How does a protein grip a surface where greasy side chains lie among charged ones? Leucine, isoleucine and proline offer places to shed water, but lysines and exposed backbone groups need polar partners if they are buried too. That is the problem posed by this site on a MazF family transcriptional regulator, and our binder is a nanobody of 124 residues.

The target's sequence is: MTPYKQGDIVLVPFPFTDLTTTKKRPAVIISSERFNKKYNDVIVVAITSQIPESISEEEILLSPIEQKESGLPKTSLIKIGKISTIDQRLIRKKLGTIPRTTYKKLIDAIDTIIV

The starting nanobody is: EVQLVESGGGLVQPGGSLRLSCAASGRLDNIDNMGWYRQAPGKGRELVAGIIVVLDVTGYADSVKGRFTISRDNAKNTLYLQMNSLRPEDTAVYYCAFTFDADDDDEWATTRYWGQGTLVTVSS

In silico complex, binder last:
Amino acid sequence: MTPYKQGDIVLVPFPFTDLTTTKKRPAVIISSERFNKKYNDVIVVAITSQIPESISEEEILLSPIEQKESGLPKTSLIKIGKISTIDQRLIRKKLGTIPRTTYKKLIDAIDTIIV
Amino acid sequence: EVQLVESGGGLVQPGGSLRLSCAASGRLDNIDNMGWYRQAPGKGRELVAGIIVVLDVTGYADSVKGRFTISRDNAKNTLYLQMNSLRPEDTAVYYCAFTFDADDDDEWATTRYWGQGTLVTVSS
């Protein structure tokens, strides 16, 4: 049984293949509960604090309120095209869950990149 | 090494206005975000309005949208909250907070400083 669901924000090692790293990066889980139960992996979208000069359509900058509600202490940019598979055992902890309206924006944006 | 001093609170009638100020001093490098929080008696501290310094992105709690305006004066290192159309439910101690990005390999490390608070009472 997996505790992770869509919209959960999890802290993962970066690079995730380096088990000795102290570097950590948040990511949003987008894989379904069915997928997460069936496999050792989850599918995530990266979050960064590195902000470009302008925000593209492939990026979602969390508002101050969304940031607070998500459990993120600082500037958080969702990199919609940075989709990765990671082993659930590498998840250090859950930081929070993005609001449902923010999750819908994220999924709609992914559709525009993938389709 | 960062000090925040709030001012501008007081007693005001419903429908009135107040402007809160938060003067910051000390080492002010690497500010990530700033915000005004409030805490009513018996309740938790809630974010009322915030600024993410990159691109100057502001946000407001639904309960204050259209009535409150957050702003800053970088030359004076001062954060403001203009509060209009005040209601009795706005009564609280208001705190400013500055959150600083930590300079290390953990890009999510932060340090946050709080002011000591200023009381706003909205009552007839």

Numbering runs sequentially along each chain and follows no antibody scheme. All structures and outcomes here come from computation, and none from measurement. Each variant is built on, and compared with, the best design so far, which we call the template.

What happens with W108Y, in CDR3, where the binder's Trp108 lies against the target's Pro26, Ile47, Thr48, Ser49, Pro73 and Lys74? The modelled interface holds about level, and the template stays. Tyrosine gives up the target's Ile47 and Thr48, reaches Leu72, and hydrogen bonds to Ser76 and the Thr75 backbone. Its new polar contacts may offset the smaller ring.

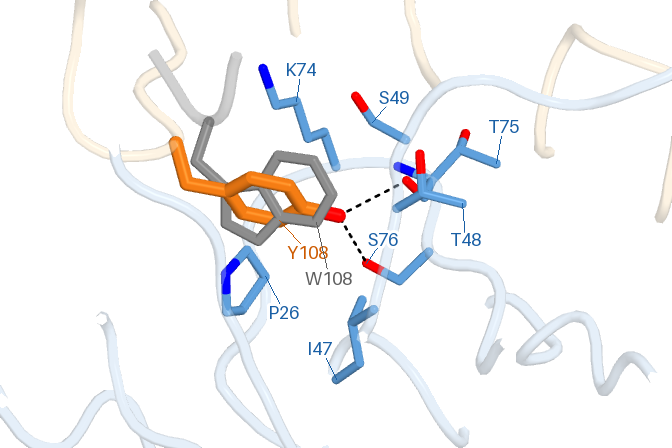
W108Y beside the target's Pro26, Ser49, Lys74 and Ser76, with the old side chain gray, the new one orange and target residues blue. In every panel, a dashed line is a polar contact in that particular model; only those that persist from model to model count as bonds in the text.

In CDR2, the binder's Val57 only grazes the target's Leu61 and Pro64, so how does the longer side chain of V57L fare? It is predicted to diminish binding, and valine stays. Leucine does settle against both target residues, so the contacts do not explain the setback.

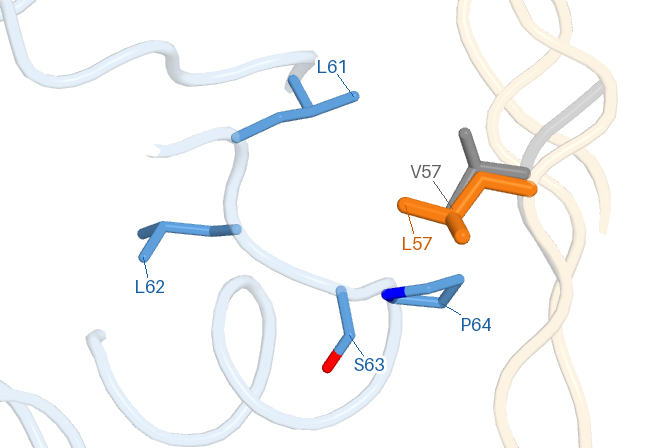
V57L with the target's Leu61 and Pro64.

What about V54L with E107M, when the binder's Val54 rests on the target's Ile51 and its Glu107 brushes the target's Lys24? The modelled interface deteriorates sharply, and the nanobody has no reliable placement. Leucine may fit poorly, or the lost negative charge may matter on this lysine-rich surface, but the pair cannot tell us which.

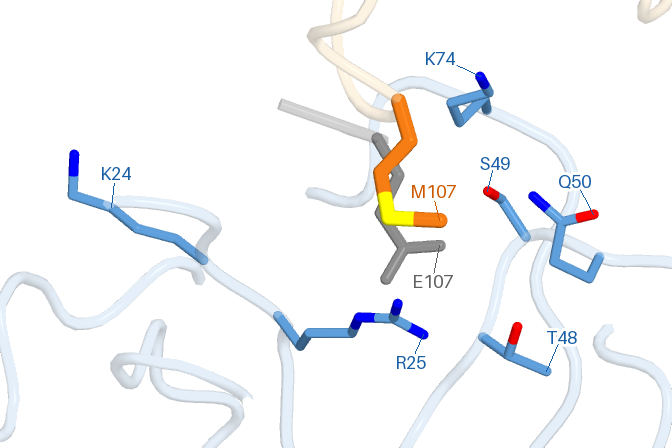
E107M near the target's Lys24, Arg25 and Ser49.

Suppose V57L and W108Y come together, replacing the valine near the target's Leu61 and the tryptophan between its Pro26 and Lys74? The pair is predicted to diminish binding greatly. The binder's Leu57 meets Leu61 and its Tyr108 bonds to Ser76, but its Asn33 loses a hydrogen bond to the target's Pro73 backbone. The drop exceeds what either change gives alone, which suggests that their effects do not simply add.

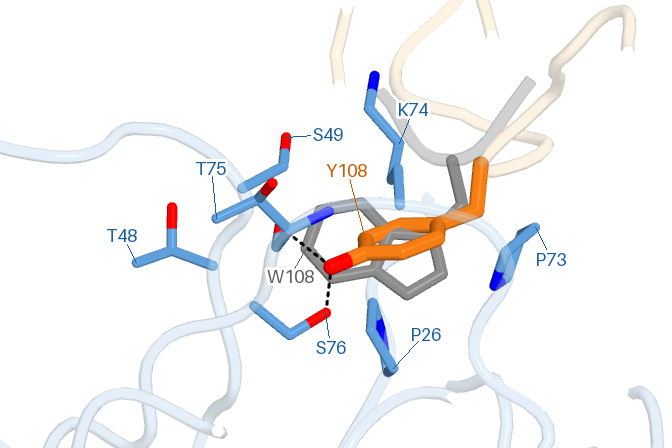
W108Y among the target's Pro26, Ser49, Pro73, Lys74 and Ser76.

The binder's Gly59, in CDR2, makes faint contact with the target's Pro64 and Ile65; what does G59H do there? The modelled interface deteriorates badly, leaving no trustworthy arrangement of the two proteins. Glycine has no side chain, and a ring may need more room than this spot offers.

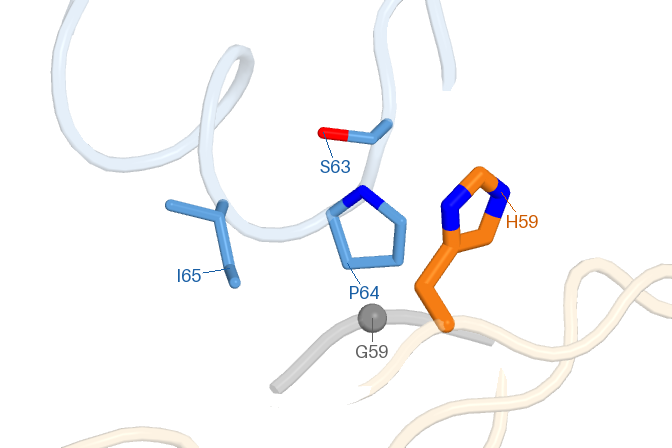
G59H beside the target's Ser63, Pro64 and Ile65.

Can W108Q stand in for the tryptophan that spans the target's Pro26, Ser49, Pro73 and Lys74? A large loss of binding is predicted, and the complex becomes uncertain. Since tyrosine alone is tolerated here, the likely requirement is a broad aromatic face, which a thin, flexible glutamine cannot offer to the prolines.

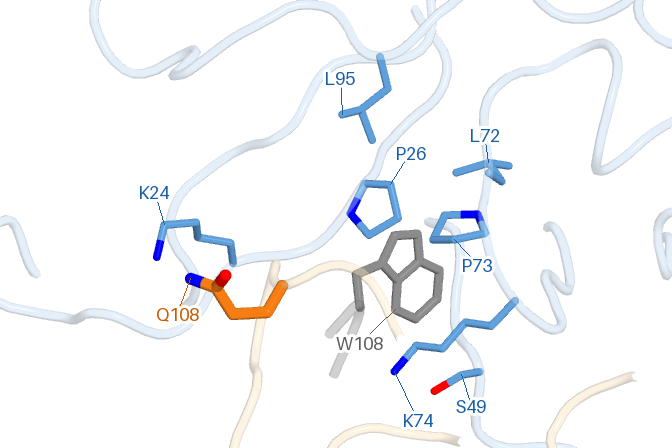
W108Q, laid onto the template's pose, near the target's Pro26, Ser49, Pro73 and Lys74.

What follows from L55F with D105I, given that the binder's Leu55 touches the target's Ile51 and Ile55, and its Asp105 touches the target's Lys23? The modelled interface deteriorates severely, with no dependable binding geometry. Phenylalanine may be too bulky for the aliphatic patch, or isoleucine may disturb CDR3. Neither can be blamed separately.

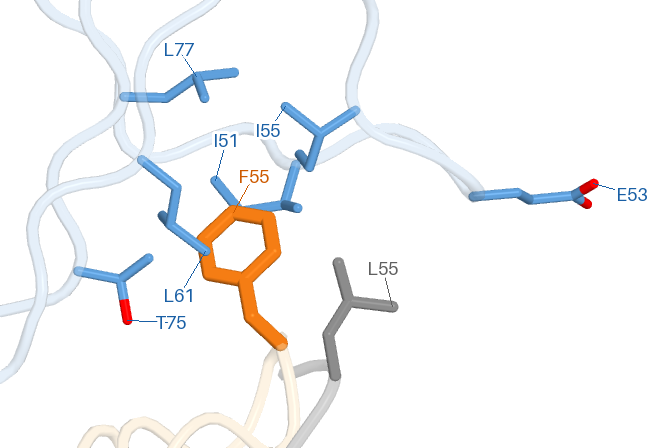
L55F, laid onto the template's pose, near the target's Ile51, Glu53, Ile55 and Leu61.

The binder's Ile52 lies on the target's Pro64 and Thr75, and its Asp101 forms a salt bridge with the target's Lys74, so where do I52E and D101E lead? Together they are predicted to diminish binding steeply, and no convincing complex emerges. D101E preserves a charge, whereas I52E puts one into a hydrophobic contact. That makes I52E the likelier cause, though this variant does not isolate it.

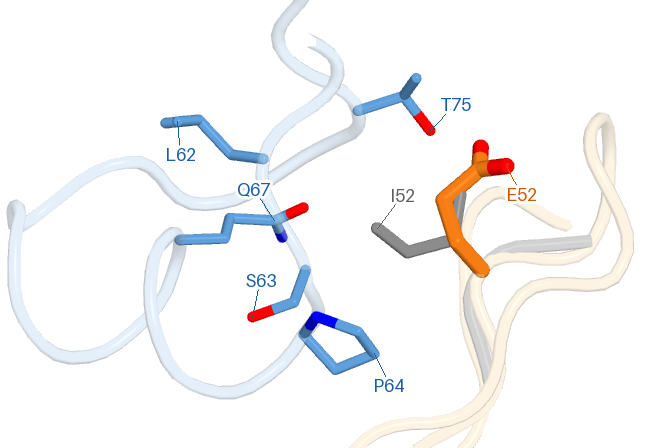
I52E, laid onto the template's pose, near the target's Pro64, Gln67 and Thr75.

How do A109Q and T110E fare, where the binder's Ala109 skims the target's Lys74 and its Thr110 sits against Pro73 and Lys74? The modelled interface deteriorates greatly, and the nanobody's position is left in doubt. Glutamate beside lysine sounds attractive, but longer polar side chains may crowd this close approach to the target's loop. Either change could be responsible.

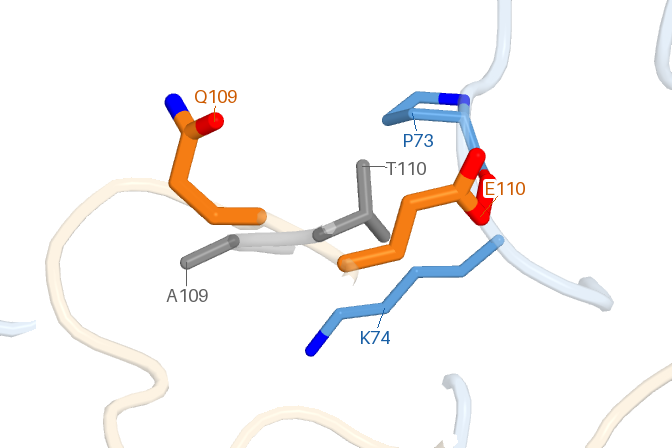
A109Q and T110E beside the target's Pro73 and Lys74.

And D105Y, which puts a ring where the binder's aspartate touches the target's Lys23? Predicted binding is essentially unchanged, so the template stands. Tyrosine finds no lasting partner. Elsewhere, the binder's Glu107 gains a hydrogen bond to the target's Ser49 backbone, while its Asn33 loses the one to Pro73. The aspartate side chain appears dispensable.

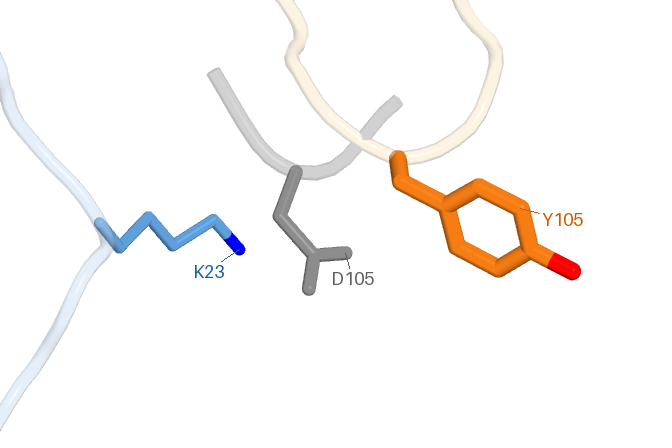
D105Y with the target's Lys23.

What does G59F, a wholly nonpolar ring, do in place of the glycine near the target's Pro64 and Ile65? It is predicted to diminish binding drastically, and it yields no credible placement. Histidine and phenylalanine differ in polarity yet fare alike, which points to their bulk, or to a backbone that needs glycine.

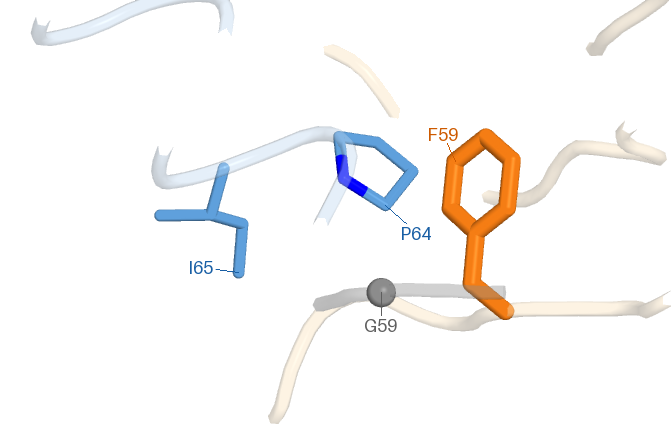
G59F beside the target's Pro64 and Ile65.

What if V54I enlarges the valine on the target's Ile51 while D105P replaces the aspartate by the target's Lys23? The modelled interface deteriorates markedly, and no firm complex is found. Proline restricts the backbone and could bend CDR3 out of shape. However, both variants that enlarge the binder's Val54 fare poorly, so tight space there is also possible.

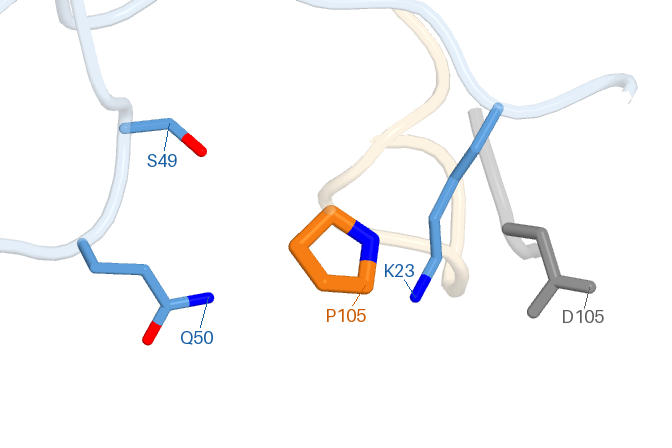
D105P, laid onto the template's pose, near the target's Lys23, Ser49 and Gln50.

How does I52S behave, with a small hydroxyl side chain replacing the isoleucine on the target's Pro64 and Thr75? A heavy loss of binding is predicted, with the docking left unresolved. This change stands alone, so it shows that position 52 matters. Serine and glutamate both lack isoleucine's hydrophobic bulk, probably the property needed here.

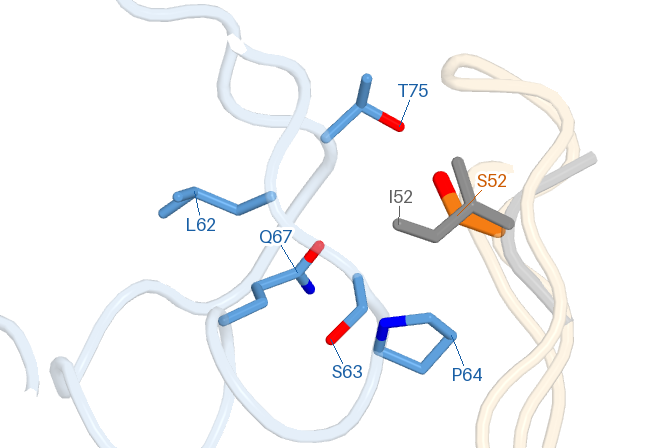
I52S, laid onto the template's pose, near the target's Pro64, Gln67 and Thr75.

In CDR1, the binder's Asn33 hydrogen bonds to the target's Pro73 backbone; what comes of lengthening it by one carbon with N33Q? The modelled interface improves, and this variant becomes the template. Gln33 trades that bond for bonds to the target's Gln67 and Thr75, and rests against Pro64. Nearby, the binder's Leu47, Ile52 and Leu55 gain contact with the target's Pro64, Leu61 and Glu53 respectively, although its Thr110 no longer nestles against Pro73. The extra reach seems to bring the amide to better partners and settle its neighbors.

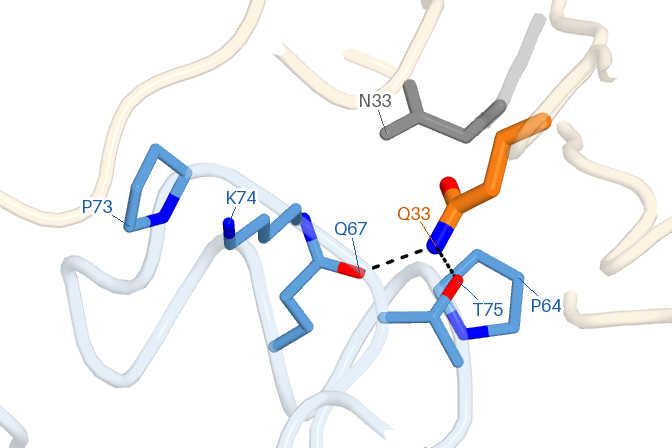
N33Q among the target's Pro64, Gln67, Pro73 and Thr75.

What do V57I and D104Y do, now that the binder's Val57 rests on the target's Leu61 and its Asp104 has no stable partner? The modelled interface stays much the same, and neither change is kept. Isoleucine maintains the Leu61 contact, and tyrosine remains unengaged. Isoleucine branches next to the backbone as valine does, which may explain why it is tolerated where leucine was not, though the template also differs.

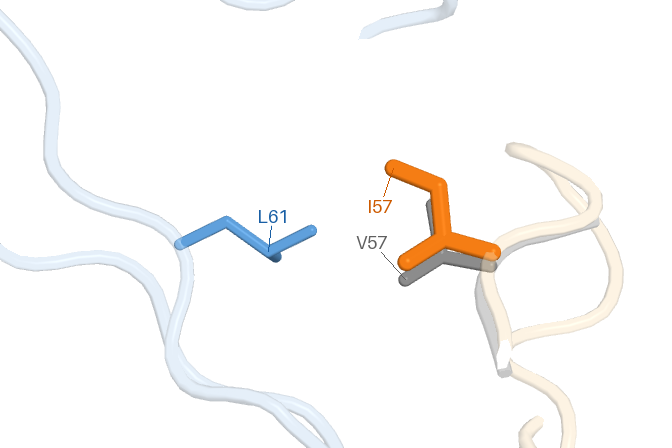
V57I with the target's Leu61.

What about W108Y with T110V? In this template the binder's Trp108 touches the target's Arg25, Pro26, Ile47 to Ser49 and Leu72 to Lys74, while its Thr110 leans on Lys74 and hydrogen bonds to the Pro73 backbone. The pair is predicted to boost binding, and both changes join Gln33 in the template. Tyr108 keeps those contacts except Ile47 and adds a hydrogen bond to Ser76. Val110 gives up threonine's bond but lies against both Pro73 and Lys74, and the binder's Asp106 gains contact with the target's Lys23.

Valine is about the size of threonine, and its nonpolar surface plausibly suits a proline ring and a lysine's carbon chain. Still, neither change is tried alone on this template, so the credit belongs to the pair.

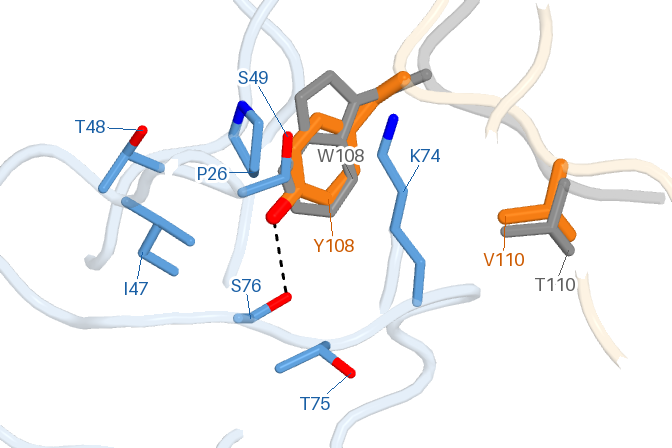
W108Y and T110V with the target's Pro26, Ser49, Lys74 and Ser76.

The binder's Asp106 touches the target's Thr22 and Lys23, hydrogen bonds to Thr22 and pairs backbone to backbone with Lys24, so what does D106E alter? Predicted binding hardly moves, and aspartate stays. Glutamate loses the Lys23 contact but keeps the bonds to Thr22 and Lys24, which probably matter more than side-chain length.

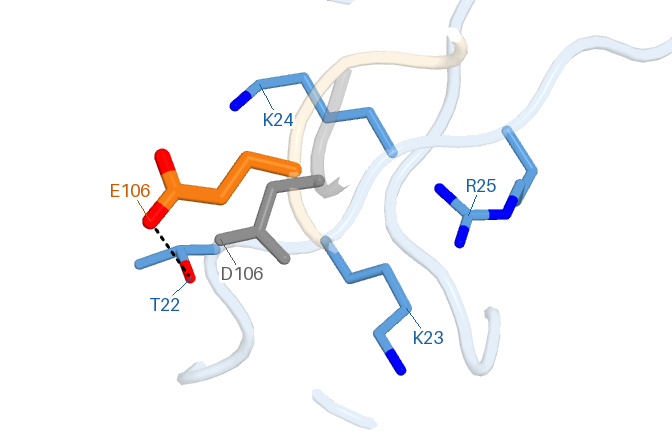
D106E beside the target's Thr22, Lys23 and Lys24.

What happens when L55V shortens the leucine on the target's Ile51, Glu53, Ile55 and Leu61, while D101E lengthens the aspartate paired with the target's Lys74? The modelled interface is about even, and the template is retained. Glutamate preserves the salt bridge, valine only brushes its surroundings, and the binder's Tyr108 loses contact with the target's Thr48. The full leucine contact seems not to be essential, unless the two changes offset each other. The result also strengthens the suspicion that I52E drove the earlier loss.

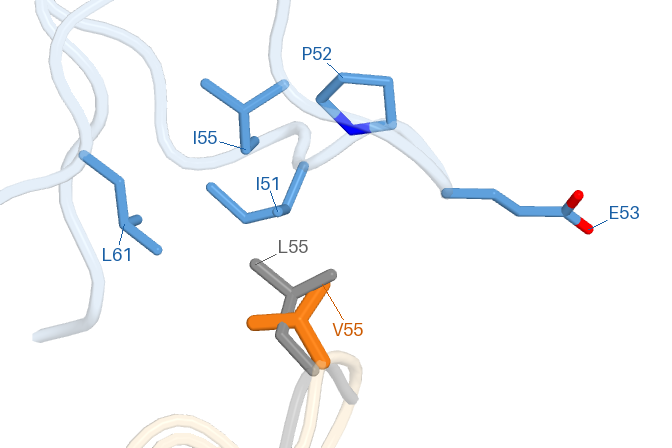
L55V near the target's Ile51, Glu53, Ile55 and Leu61.

What does G50N bring to CDR2, where the binder's glycine just reaches the target's Pro64? It is predicted to diminish binding substantially and is dropped. Asparagine does contact Pro64, and the binder's Glu107 gains a salt bridge with the target's Lys93. But the binder's Gln33 loses Pro64, and its framework Leu47 loses the target's Ile65 and Lys68. The added side chain probably wedges its neighbors away from the target's helix.

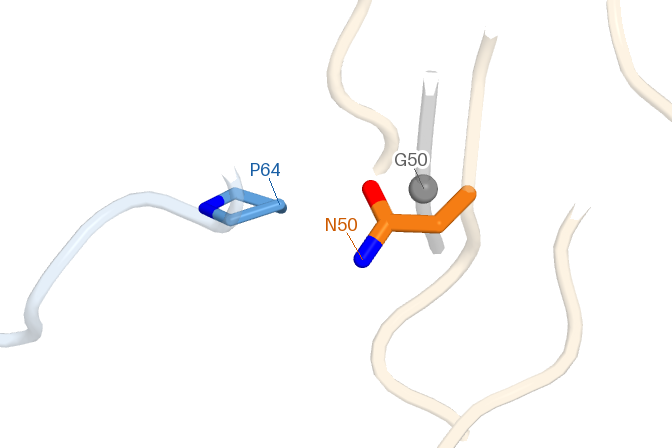
G50N beside the target's Pro64.

The best design overall therefore carries N33Q, W108Y and T110V. Its interface is modelled with confidence, and it is predicted to bind far better than the starting nanobody.

Its sequence is: EVQLVESGGGLVQPGGSLRLSCAASGRLDNIDQMGWYRQAPGKGRELVAGIIVVLDVTGYADSVKGRFTISRDNAKNTLYLQMNSLRPEDTAVYYCAFTFDADDDDEYAVTRYWGQGTLVTVSS

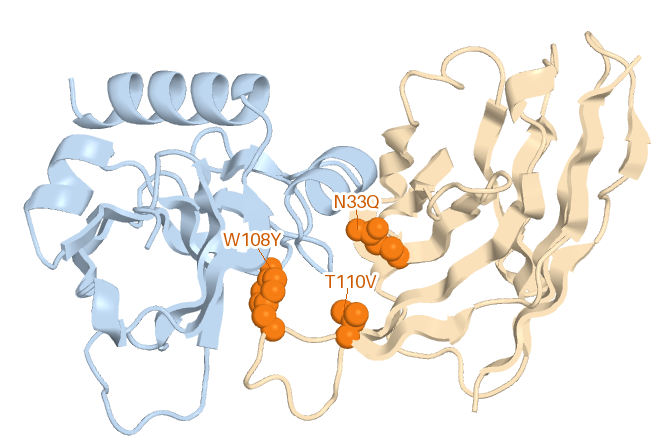
The whole final complex, with the target pale blue, the binder pale orange and the side chains that differ from the start as orange spheres.

So what does this target want from a binder? In CDR3, the predictions favor an aromatic ring at position 108, lying between the target's Pro26, Ser49, Pro73 and Lys74. The preferred combination is tyrosine there, bonding to Ser76, with a compact valine at 110. Acidic residues surround this anchor: either aspartate or glutamate serves at 101, facing the target's Lys74, and at 106, facing Thr22, while the binder's Glu107 pairs with the target's Arg92.

In CDR1, the predictions favor glutamine at 33, long enough to reach the target's Gln67 and Thr75, beside the binder's Asp32, which also bonds to Thr75. Hydrophobic contact comes from the binder's Ile52 and framework Leu47 around the target's Pro64, and from modest aliphatic side chains at 54, 55 and 57 along the target's Ile51 and Leu61.

The predictions argue against replacing the binder's glycines at 50 and 59 with bulkier residues, against polar residues at 52, against leucine at 57 and against losing the ring at 108. Larger side chains at 54, 55, 109 and 110 are also suspect, though tested only in pairs. Near the target's Pro64 especially, the favored design leaves room for the surfaces to meet, since a new contact can cost the ones around it.